Client: One residue stands out at this site: a leucine in the binder's third CDR loop, which sits among six target residues at once. What is it gripping, and on which proteins?

Consultant: The target is an MHC class I-like antigen recognition-like domain-containing protein from Neognathae, and the binder is a nanobody. No measured binding enters this discussion; structures and effects alike are computed.

Target sequence: MHHPLFLLLVLLLPGTWADPEGSPIGSFTVRLLQISTFQNTSSVDTEGLGLLEDIELGALDKRTWNIHFYQPWVRPALPRSDWDTIENMIKIYLQKFSHLINDGASERDVPYPFVVQCVAGCELYPNRTSRAFAYVGYNGQDFLSYDVDLGKWILYEDTDLARYVQATLQNYTAFSELVQVLFNDTCVDDMELLLQYGKAALARREPPVATVFARAPGPAQLLLVCRVTGFYPRPISALPSSPFIPKPR
Starting binder sequence: QVQLQESGGGLVQAGGSLRLSCAASGNSISNDRVGWYRQAPGKERELVAGISPSGRPRYADSVKGRFTISRDNAKNTVYLQMNSLKPEDTAVYYCAVVDLRNAKDLDDLFYWGQGTQVTVSS

Co-folded model of the target and the binder:
């Protein structure tokens, strides 16, 4: 019995399927996951995925940065104008993101290649309050987060690079305001519509999974990818709140 | 380009009411998020209220229950109804449009009006 099967057996135990210490009961979370691989200053490969709970909503087309939808109910859930807005903001964000990272790497002599991971989204509670979040990883390690309430970028590690990036992001007011608009306003509005259209799919959902970018069979391989890349936020990880890894398909 | 004209500011007694208007010209703002911001002397600018294209409002905690944001897309105008005004509401109030649909650079996302002074005397 290998470690992957042991993790599966732990998750299949009675009572582990719906850990009450996780997200508040009746809350829902949208996550936007990004992996950007910087081979050199002119070669950046970005993968993007959107999740509502454990449901894969869509992925970013690598060539066009348009959204490829995975669920038939997702596209009709929002007006066409909202999808156009989301796609435009993704393109503006990714262009500026690449320039900011390359400029920072040049300034701090960061060796290529490297990987930047981002997880951002919002959580909607039953009382109609919400919380936004944004986390940044660097080469599989937690690097920064954005405290939406304080409007501040917070260090996970205290290195010269992390302090430089923190100061750069904190001084870029337009970027921080975009994060506020997207995740305090747009994400919450869009989630309410997604919840209406996805009602049936959500009733049949499995616990949240960290398989989103790996698409590999086997739960242990998925856990390794999340730990290396930093894609799975600690509060939402399978270990403390919902230790489930999806059952084998 | 969208151009924004704020109006409705002025001097008012504490407990009074004012209605601010943000009239847009040059482009429709019906599909844009619009926010009211304020900046008091010696303080940083803060969001007061915002309204989505679908009409969903969001308020700063300091104004919830007293201020109401609304939009009239036929008039290309956004309003801020301010009731139960307090001296701490004294500030320059700015309207801003977030052009999520048409901006081509991050630094071109926000269009600001010139501001209108609101003064609340005790």
């Amino acid at each position: 019995m290998h470690h992957p099967l042991f993790l599966l057996l732990v998750l299949l135990l009675p009572g582990t399927w719906a850990d009450p210490e996780g997200s508040p009961i009746g809350s829902f979370t949208v996550r936007l996951l990004q992996i950007s691989t910087f081979q050199n200053t002119s070669s950046v490969d970005t993968e993007g995925l959107g999740l509502l709970e454990d449901i894969e909503l869509g992925a970013l087309d690598k060539r066009t940065w348009n959204i490829h939808f995975y669920q038939p109910w997702v596209r009709p859930a929002l007006p066409r104008s909202d999808w156009d807005t989301i796609e435009n903001m993704i393109k503006i964000y990714l262009q500026k993101f690449s320039h900011l990272i390359n400029d920072g790497a040049s300034e701090r002599d960061v060796p290529y290649p490297f990987v930047v991971q981002c997880v951002a989204g919002c959580e909607l509670y039953p009382n109609r309050t919400s919380r936004a979040f944004a986390y940044v990883g660097y080469n599989g390690q937690d690097f920064l987060s954005y405290d939406v309430d304080l409007g501040k970028w917070i260090l996970y590690e205290d290195t010269d690079l992390a302090r430089y990036v923190q100061a750069t992001l904190q001084n870029y007011t337009a970027f921080s305001e975009l994060v506020q608009v997207l995740f305090n306003d747009t994400c919450v509005d869009d989630m309410e519509l997604l919840l209406q259209y996805g009602k049936a799919a959500l009733a049949r959902r499995e616990p949240p999974v960290a398989t989103v970018f790996a698409r590999a069979p086997g739960p242990a391989q998925l856990l390794l990818v999340c730990r290396v890349t930093g894609f799975y936020p600690r509060p939402i990880s399978a270990l403390p709140s919902s230790p489930f890894i999806p059952k084998p398909r | 380009q969208v151009q924004l004209q704020e109006s409705g500011g002025g001097l008012v007694q504490a407990g009074g009411s004012l209605r601010l208007s943000c009239a847009a010209s040059g482009n429709s703002i019906s599909n844009d998020r619009v926010g009211w911001y304020r900046q008091a002397p010696g303080k940083e600018r803060e969001l007061v209220a915002g309204i989505s294209p679908s009409g969903r409002p969001r308020y700063a905690d300091s104004v919830k229950g007293r201020f109401t944001i609304s939009r009239d897309n036929a008039k290309n105008t956004v309003y801020l109804q301010m009731n139960s005004l307090k001296p701490e509401d004294t500030a320059v109030y700015y309207c801003a449009v977030v052009d999520l649909r048409n901006a081509k650079d991050l630094d071109d996302l926000f269009y600001w009006g010139q501001g209108t002074q609101v003064t609340v005397s005790s």

Consultant: Numbering runs sequentially along each chain, so it is not a standard antibody scheme. The leucine is binder Leu106, packed against target Ile92, Lys96, Tyr172, Ala174, Phe175 and Leu178. Nearby, binder Phe110 lies on target Glu177. At the other end of the site, binder Ser52 and Arg56 meet target Asp189.

Client: Assess whether the first candidate, p.Arg56Lys with p.Asn102Gln and p.Asp107Tyr, damages binding to the target.

Consultant: It does; binding is predicted to suffer badly, and the starting design remains the running best. Arg56, in CDR2, packs on target Val188 and forms salt bridges with Asp189 and Glu192, despite target Arg128 close by. In CDR3, Asn102 only grazes Asn88, and Asp107 grazes Tyr172 and Ala174. The variant's pose is too uncertain to read new contacts. Lysine keeps the positive charge, so charge alone doesn't explain the drop, and the three changes can't be separated.

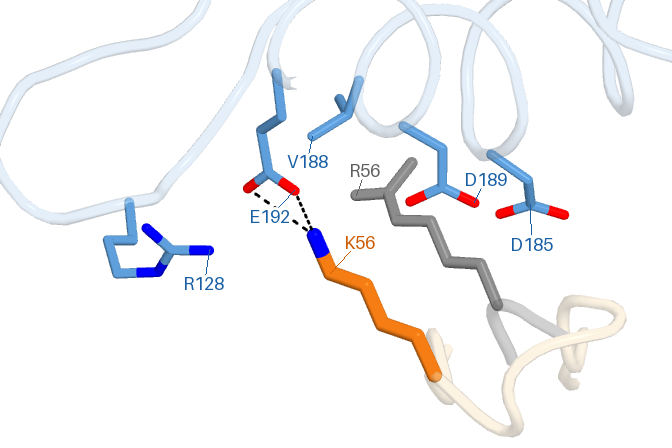
Close-up of p.Arg56Lys, with the old side chain in gray, the new one in orange and target residues Arg128, Asp185, Val188, Asp189 and Glu192 in blue. The close-ups each come from a single predicted structure, whose polar contacts are dashed; a bond that most other predictions lack is treated as absent in the text.

Client: Were the binder to carry p.Arg101Tyr and p.Asp107Val, how would it fare against the running best?

Consultant: Likely worse, by prediction, so neither change is kept. Both residues are in CDR3 and touch the target lightly: Arg101 at Thr85 and Asn88, Asp107 at Tyr172 and Ala174. Again the variant isn't placed reliably, so the contacts don't explain the loss or say which change causes it.

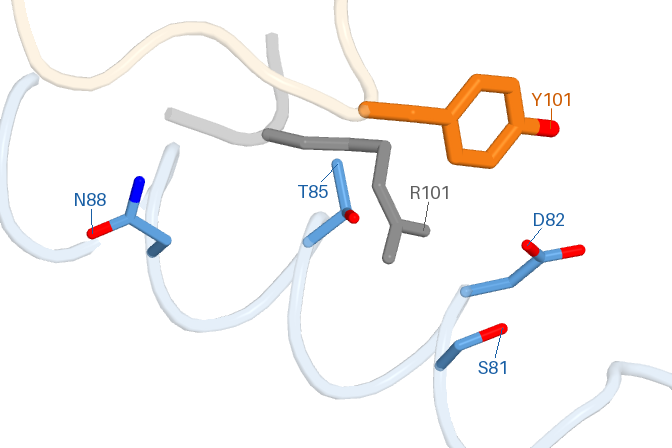
Close-up of p.Arg101Tyr beside target residues Ser81, Asp82, Thr85 and Asn88.

Client: Is p.Ser54Arg, on its own, a gain or a loss for binding?

Consultant: Seemingly a gain, by prediction, and it becomes the running best. Ser54, in CDR2, has no steady contact with the target. Arg54 packs on target Asp189 and forms salt bridges with Asp189 and Asp190. The likely reason is that a long, positive side chain suits this acidic patch.

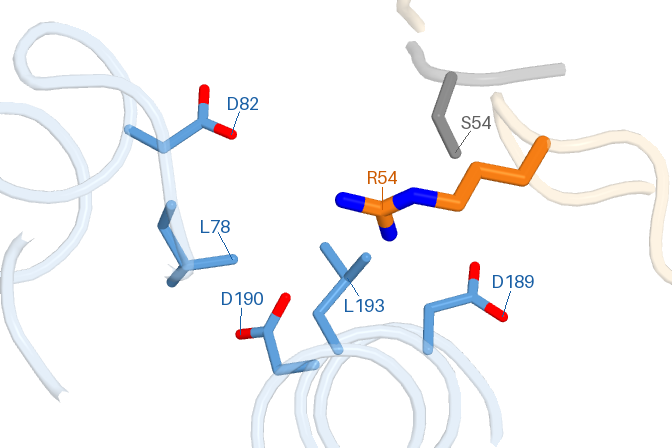
Close-up of p.Ser54Arg beside target residues Leu78, Asp82, Asp189, Asp190 and Leu193.

Client: Would p.Asp107Asn, now tested alone, strengthen how the binder grips the target?

Consultant: No, binding is predicted to stay roughly where it was, and Asp107 stays. Neither the aspartate nor the asparagine makes a steady contact in these models. Removing the negative charge while keeping a similar size and polarity seems to matter little here.

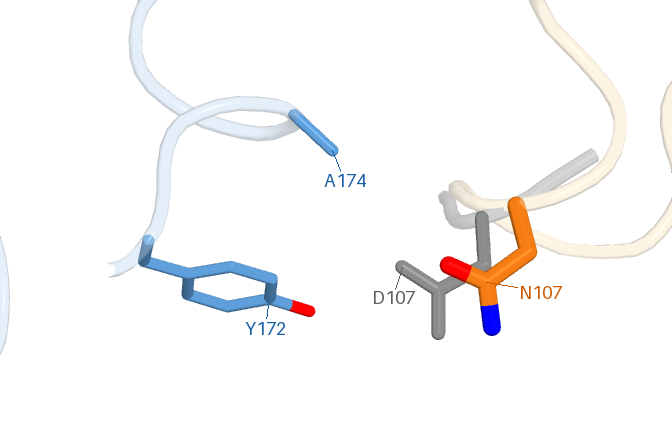
Close-up of p.Asp107Asn beside target residues Tyr172 and Ala174.

Client: Does the candidate with p.Arg54Tyr and p.Arg101His hold on to the target more tightly?

Consultant: Seemingly not; its predicted grip stays similar, and the running best keeps both arginines. Tyr54 gives up the salt bridges to target Asp189 and Asp190, but packs on Asp82, Asp189 and Leu193 and hydrogen-bonds to Asp82. His101 turns a light touch into packing and a hydrogen bond at Thr85. The new contacts may offset the lost charge pairing, though the pair can't show how much each change contributes.

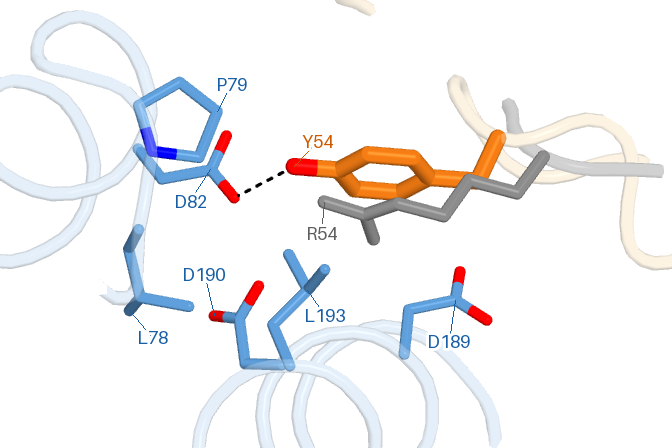
Close-up of p.Arg54Tyr beside target residues Leu78, Pro79, Asp82, Asp189, Asp190 and Leu193.

Client: How would p.Arg56Phe, p.Val98Pro and p.Ala103Glu together change the interaction?

Consultant: They would weaken it greatly, by prediction, and none is carried forward. The running best has Arg56 on Val188 with salt bridges to Asp189 and Glu192, Val98 packed on Val181, and a backbone hydrogen bond from Ala103 to Asn88. Phenylalanine can't replace those salt bridges, which may contribute. But the variant's pose is unreliable, and proline and glutamate arrive in CDR3 at the same time, so the blame can't be assigned.

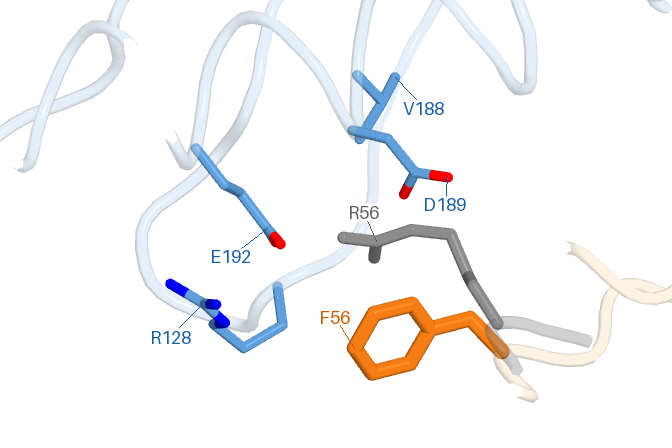
Close-up of p.Arg56Phe, the variant laid onto the earlier design's pose, beside target residues Arg128, Val188, Asp189 and Glu192.

Client: Assess whether p.Arg33His, p.Arg56Tyr and p.Phe110Met damage binding.

Consultant: They don't; binding is predicted to be about level, and the running best is unchanged. His33, in CDR1, still packs on target Val181 and Asp185 but loses Arg33's salt bridge to Asp185. Tyr56 has no steady contact, so Arg56's salt bridges go too. Met110 packs on Thr173, Ala174 and Glu177, where Phe110 touches only Glu177. Binder Tyr37 and Arg58 also gain polar contacts with Glu177. Gains near Glu177 may balance losses elsewhere, but that is a reading of the whole set, not of any one change.

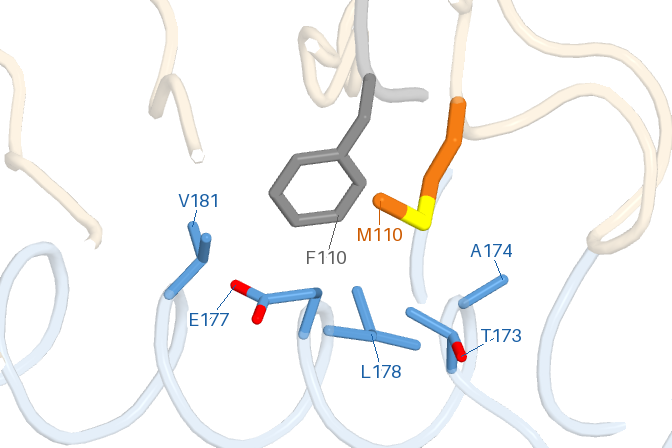
Close-up of p.Phe110Met beside target residues Thr173, Ala174, Glu177, Leu178 and Val181.

Client: Were the binder to carry p.Arg54Leu and p.Asp105Asn, how would it compare with the running best?

Consultant: Likely worse, by prediction, so Arg54 and Asp105 remain. Leu54 still packs on Asp189 but loses both salt bridges, and a greasy side chain has little to offer an acidic patch. That is a plausible reason, not a proven one, because Asp105 changes too. In CDR3, that residue only brushes Ile92, before and after.

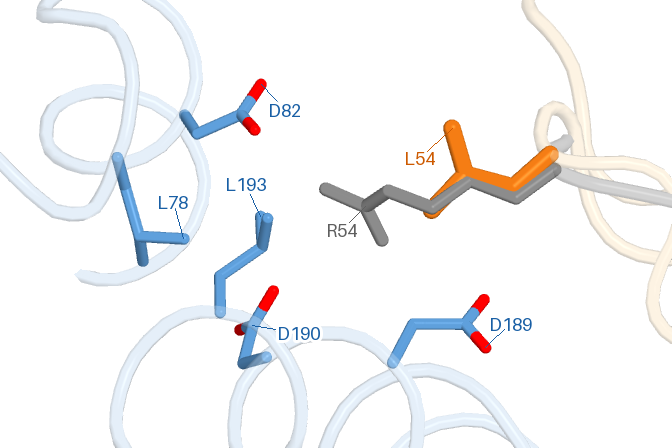
Close-up of p.Arg54Leu beside target residues Leu78, Asp82, Asp189, Asp190 and Leu193.

Client: Is the pair p.Asp105Gln and p.Asp107Ile a gain or a loss?

Consultant: Seemingly a loss, by prediction, and the running best stands. The listed contacts barely move: residue 105 still touches Ile92 lightly, and residue 107 still has no steady partner. The contacts therefore don't explain the result. Since asparagine at 107 is predicted to be neutral alone, losing that aspartate's charge isn't an obvious cause.

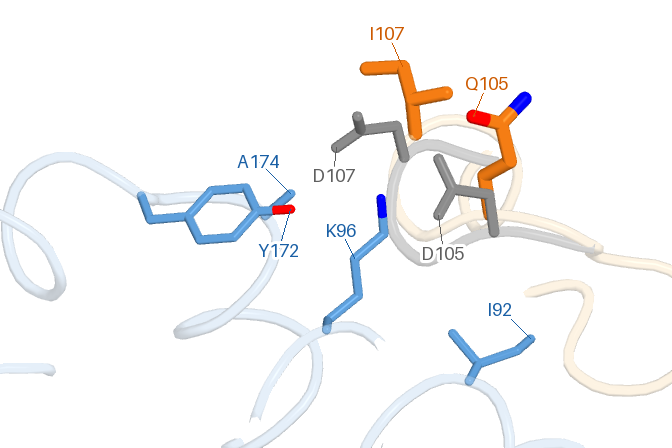
Close-up of p.Asp105Gln and p.Asp107Ile beside target residues Ile92, Lys96, Tyr172 and Ala174.

Client: Would p.Leu106Tyr with p.Leu109Glu strengthen the grip?

Consultant: No, binding is predicted to stay about where it was, and both leucines are retained. Tyr106 keeps Leu106's contacts with Ile92, Lys96, Tyr172, Phe175 and Leu178, and adds Met89. Glu109 still packs on Met89 and Leu178, although a charged group is a poor match for those greasy neighbors. A benefit at 106 could be hiding a cost at 109, but this pair can't settle it.

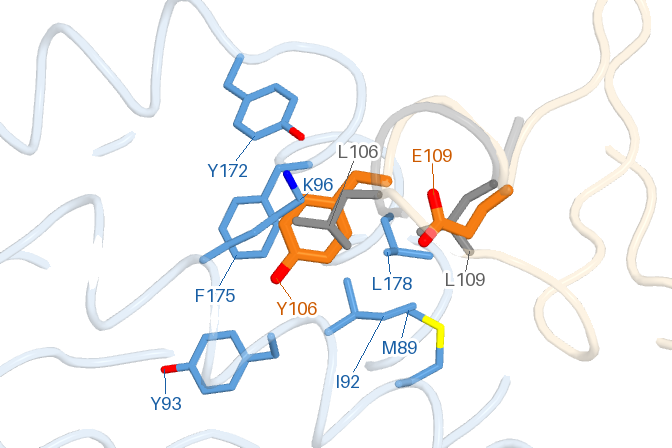
Close-up of p.Leu106Tyr and p.Leu109Glu beside target residues Met89, Ile92, Tyr93, Lys96, Tyr172, Phe175 and Leu178.

Client: Does the candidate with p.Ala103Pro and p.Leu106Phe hold on more tightly?

Consultant: Seemingly yes, by prediction; both changes join Arg54 in the new running best. Phe106 keeps Leu106's partners and adds Tyr93, so a larger aromatic side chain appears to suit this mostly hydrophobic pocket. Pro103 loses Ala103's backbone hydrogen bond to Asn88 and only skims Asn88 and Ile92. Elsewhere, Leu100 gains target Leu182 while Leu109 loses Met89. The two changes come together, so neither earns the credit alone.

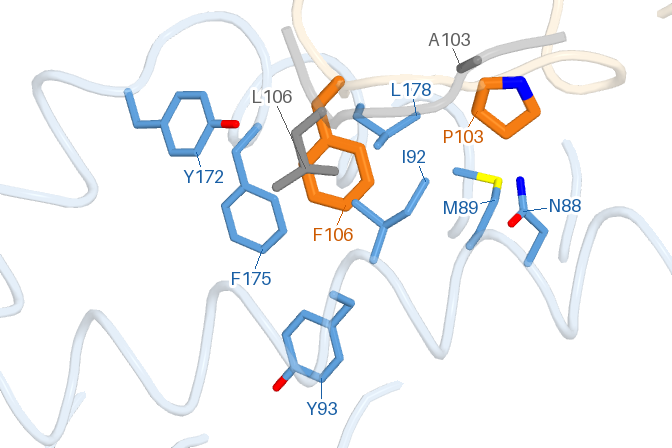
Close-up of p.Leu106Phe and p.Ala103Pro beside target residues Asn88, Met89, Ile92, Tyr93, Tyr172, Phe175 and Leu178.

Client: How would p.Phe110Leu, by itself, change the interaction?

Consultant: It would weaken it severely, by prediction, so Phe110 stays. In the running best, Phe110 packs on target Glu177, Leu178 and Val181. Leu110 reaches Ala174 and Glu177 but loses the other two. Binder Arg45 also loses its salt bridge to Glu177, and Trp112 its packing there. The smaller side chain probably fills this spot less well. Methionine, which is longer, appears in a level candidate, but with other changes and on an earlier design.

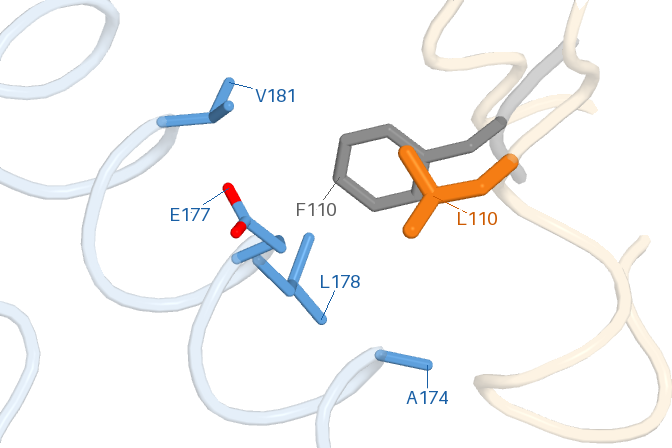
Close-up of p.Phe110Leu beside target residues Ala174, Glu177, Leu178 and Val181.

Client: Assess whether p.Arg33Val damages binding.

Consultant: It doesn't; binding is predicted to improve, and Val33 enters the running best. Arg33 packs on Asp185 and Thr186 and hydrogen-bonds to Thr186. Val33 drops Thr186 and packs on Val181 and Asp185. A small hydrophobic residue beside Val181 may be worth more than the lost polar contact. The gain comes even though Arg56 loses its salt bridge to Asp189 and Arg58 loses one to Asp149.

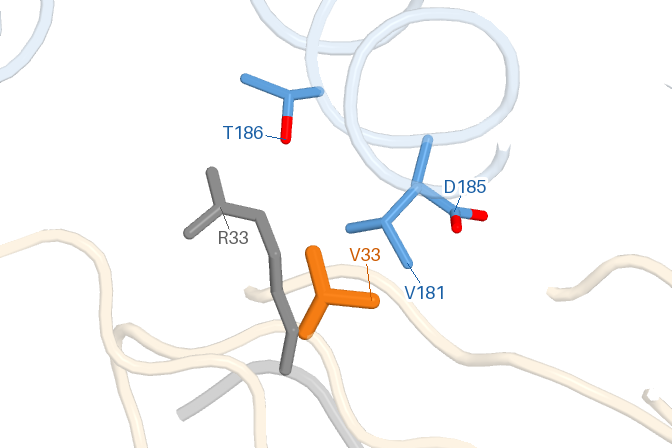
Close-up of p.Arg33Val beside target residues Val181, Asp185 and Thr186.

Client: Were the binder to carry p.Asn31Asp, p.Pro53Gly and p.Arg58His, how would it fare against the running best?

Consultant: Likely better, by prediction, and all three are carried forward. Asp31 has no steady contact, like Asn31 before it. In CDR2, Gly53 makes a backbone hydrogen bond to Asp189, which Pro53 only brushes. His58 stays packed on Asn184 and Asp185, exchanging Arg58's salt bridge with Asp185 for a hydrogen bond. The new contact at Gly53 may help, but the three changes aren't separated.

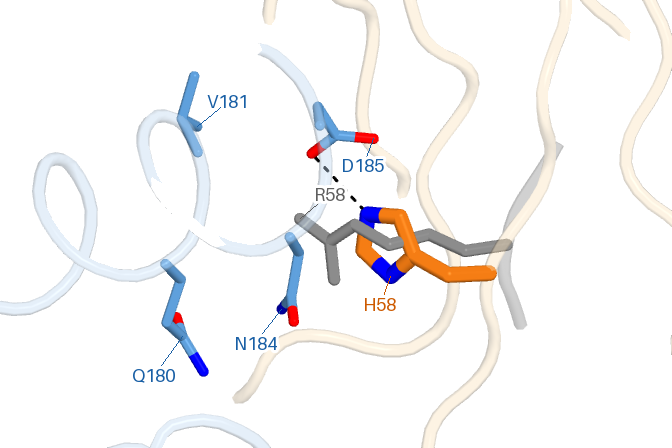
Close-up of p.Arg58His beside target residues Gln180, Val181, Asn184 and Asp185.

Client: Is p.Asp107Glu with p.Phe110Tyr a gain or a loss?

Consultant: Seemingly a loss, by prediction, and neither is kept. Tyr110's side chain hydrogen-bonds to the backbone of Glu177 and Leu178 and packs on both, but the contact with Val181 disappears. Glu107 now packs on Ala174. The added polar contacts evidently don't make up for whatever is lost, and the pair leaves the source open.

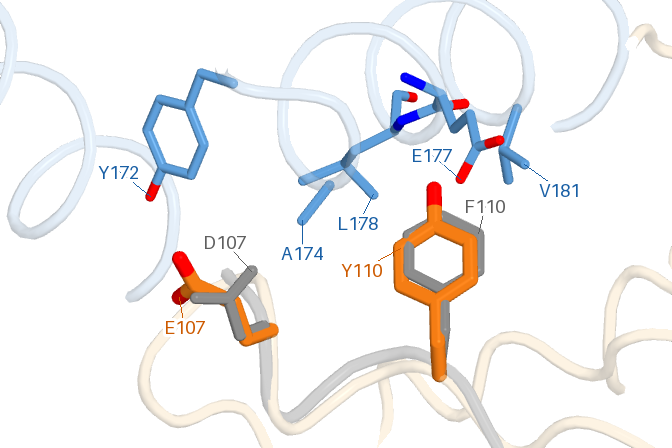
Close-up of p.Phe110Tyr and p.Asp107Glu beside target residues Tyr172, Ala174, Glu177, Leu178 and Val181.

Client: Would p.Phe110Lys strengthen the grip, given the acidic Glu177 alongside?

Consultant: No, it is predicted to weaken the grip drastically, and Phe110 remains. Lys110 does form a salt bridge with Glu177, but Phe110's packing on Glu177, Leu178 and Val181 is gone, and Arg45 loses its own salt bridge to Glu177. One charge pair seems a poor trade for that hydrophobic contact.

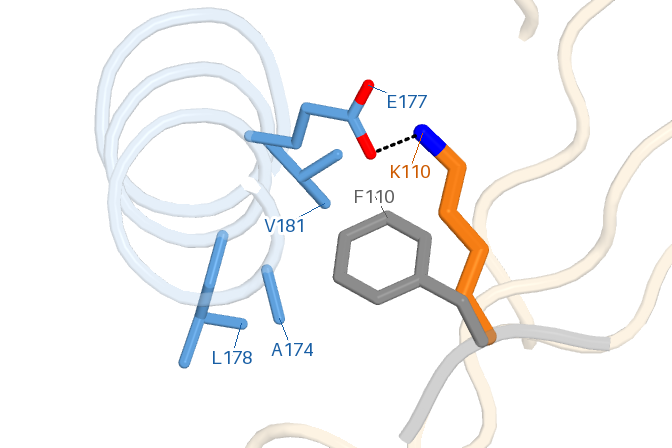
Close-up of p.Phe110Lys beside target residues Ala174, Glu177, Leu178 and Val181.

Client: Which design is the overall best, then?

Consultant: The one carrying Asp31, Val33, Gly53, Arg54, His58, Pro103 and Phe106. It is predicted to bind far better than the starting design, with a confidently modelled interface.

Final binder sequence: QVQLQESGGGLVQAGGSLRLSCAASGNSISDDVVGWYRQAPGKERELVAGISGRGRPHYADSVKGRFTISRDNAKNTVYLQMNSLKPEDTAVYYCAVVDLRNPKDFDDLFYWGQGTQVTVSS

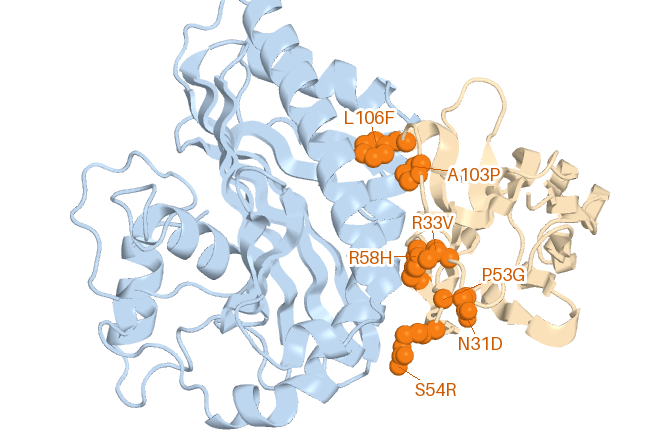
The whole final complex, target in pale blue and binder in pale orange, with the side chains that differ from the start as orange spheres.

Client: What does this target want from a binder?

Consultant: The predictions favor a hydrophobic center with polar contacts at the CDR2 end. Position 110 gives the clearest lesson: keep phenylalanine against Glu177, Leu178 and Val181, since leucine and lysine each cost a lot alone. Tyrosine also appears in a weaker candidate, though not alone.

Position 106 favors a large aromatic side chain among Met89, Ile92, Tyr93, Tyr172, Phe175 and Leu178; phenylalanine is in the improved pair, tyrosine in a level one. Position 33 favors a small hydrophobic residue, valine, beside Val181.

Client: And at the CDR2 end?

Consultant: Position 54 favors a long side chain that can make polar contacts with the acidic patch around Asp189. Arginine helps alone, tyrosine appears in a level pair, and leucine in a weaker one. Gly53 and His58 come with an improved set, so their separate worth is unknown. Arg56 is best left alone for now: lysine and phenylalanine appear in much weaker candidates and tyrosine in a level one, always with other changes.

Client: What else calls for caution?

Consultant: Position 107 tolerates asparagine, but tyrosine, valine, isoleucine and glutamate all appear in weaker combinations, so there is little case for changing it. Asp105 also looks worth keeping: both candidates that replace it are weaker, again in combination, and in the final model it forms a salt bridge with Lys96 and a hydrogen bond with Tyr172. Above all, the predictions advise against giving up the packing at 110 for a single new polar contact.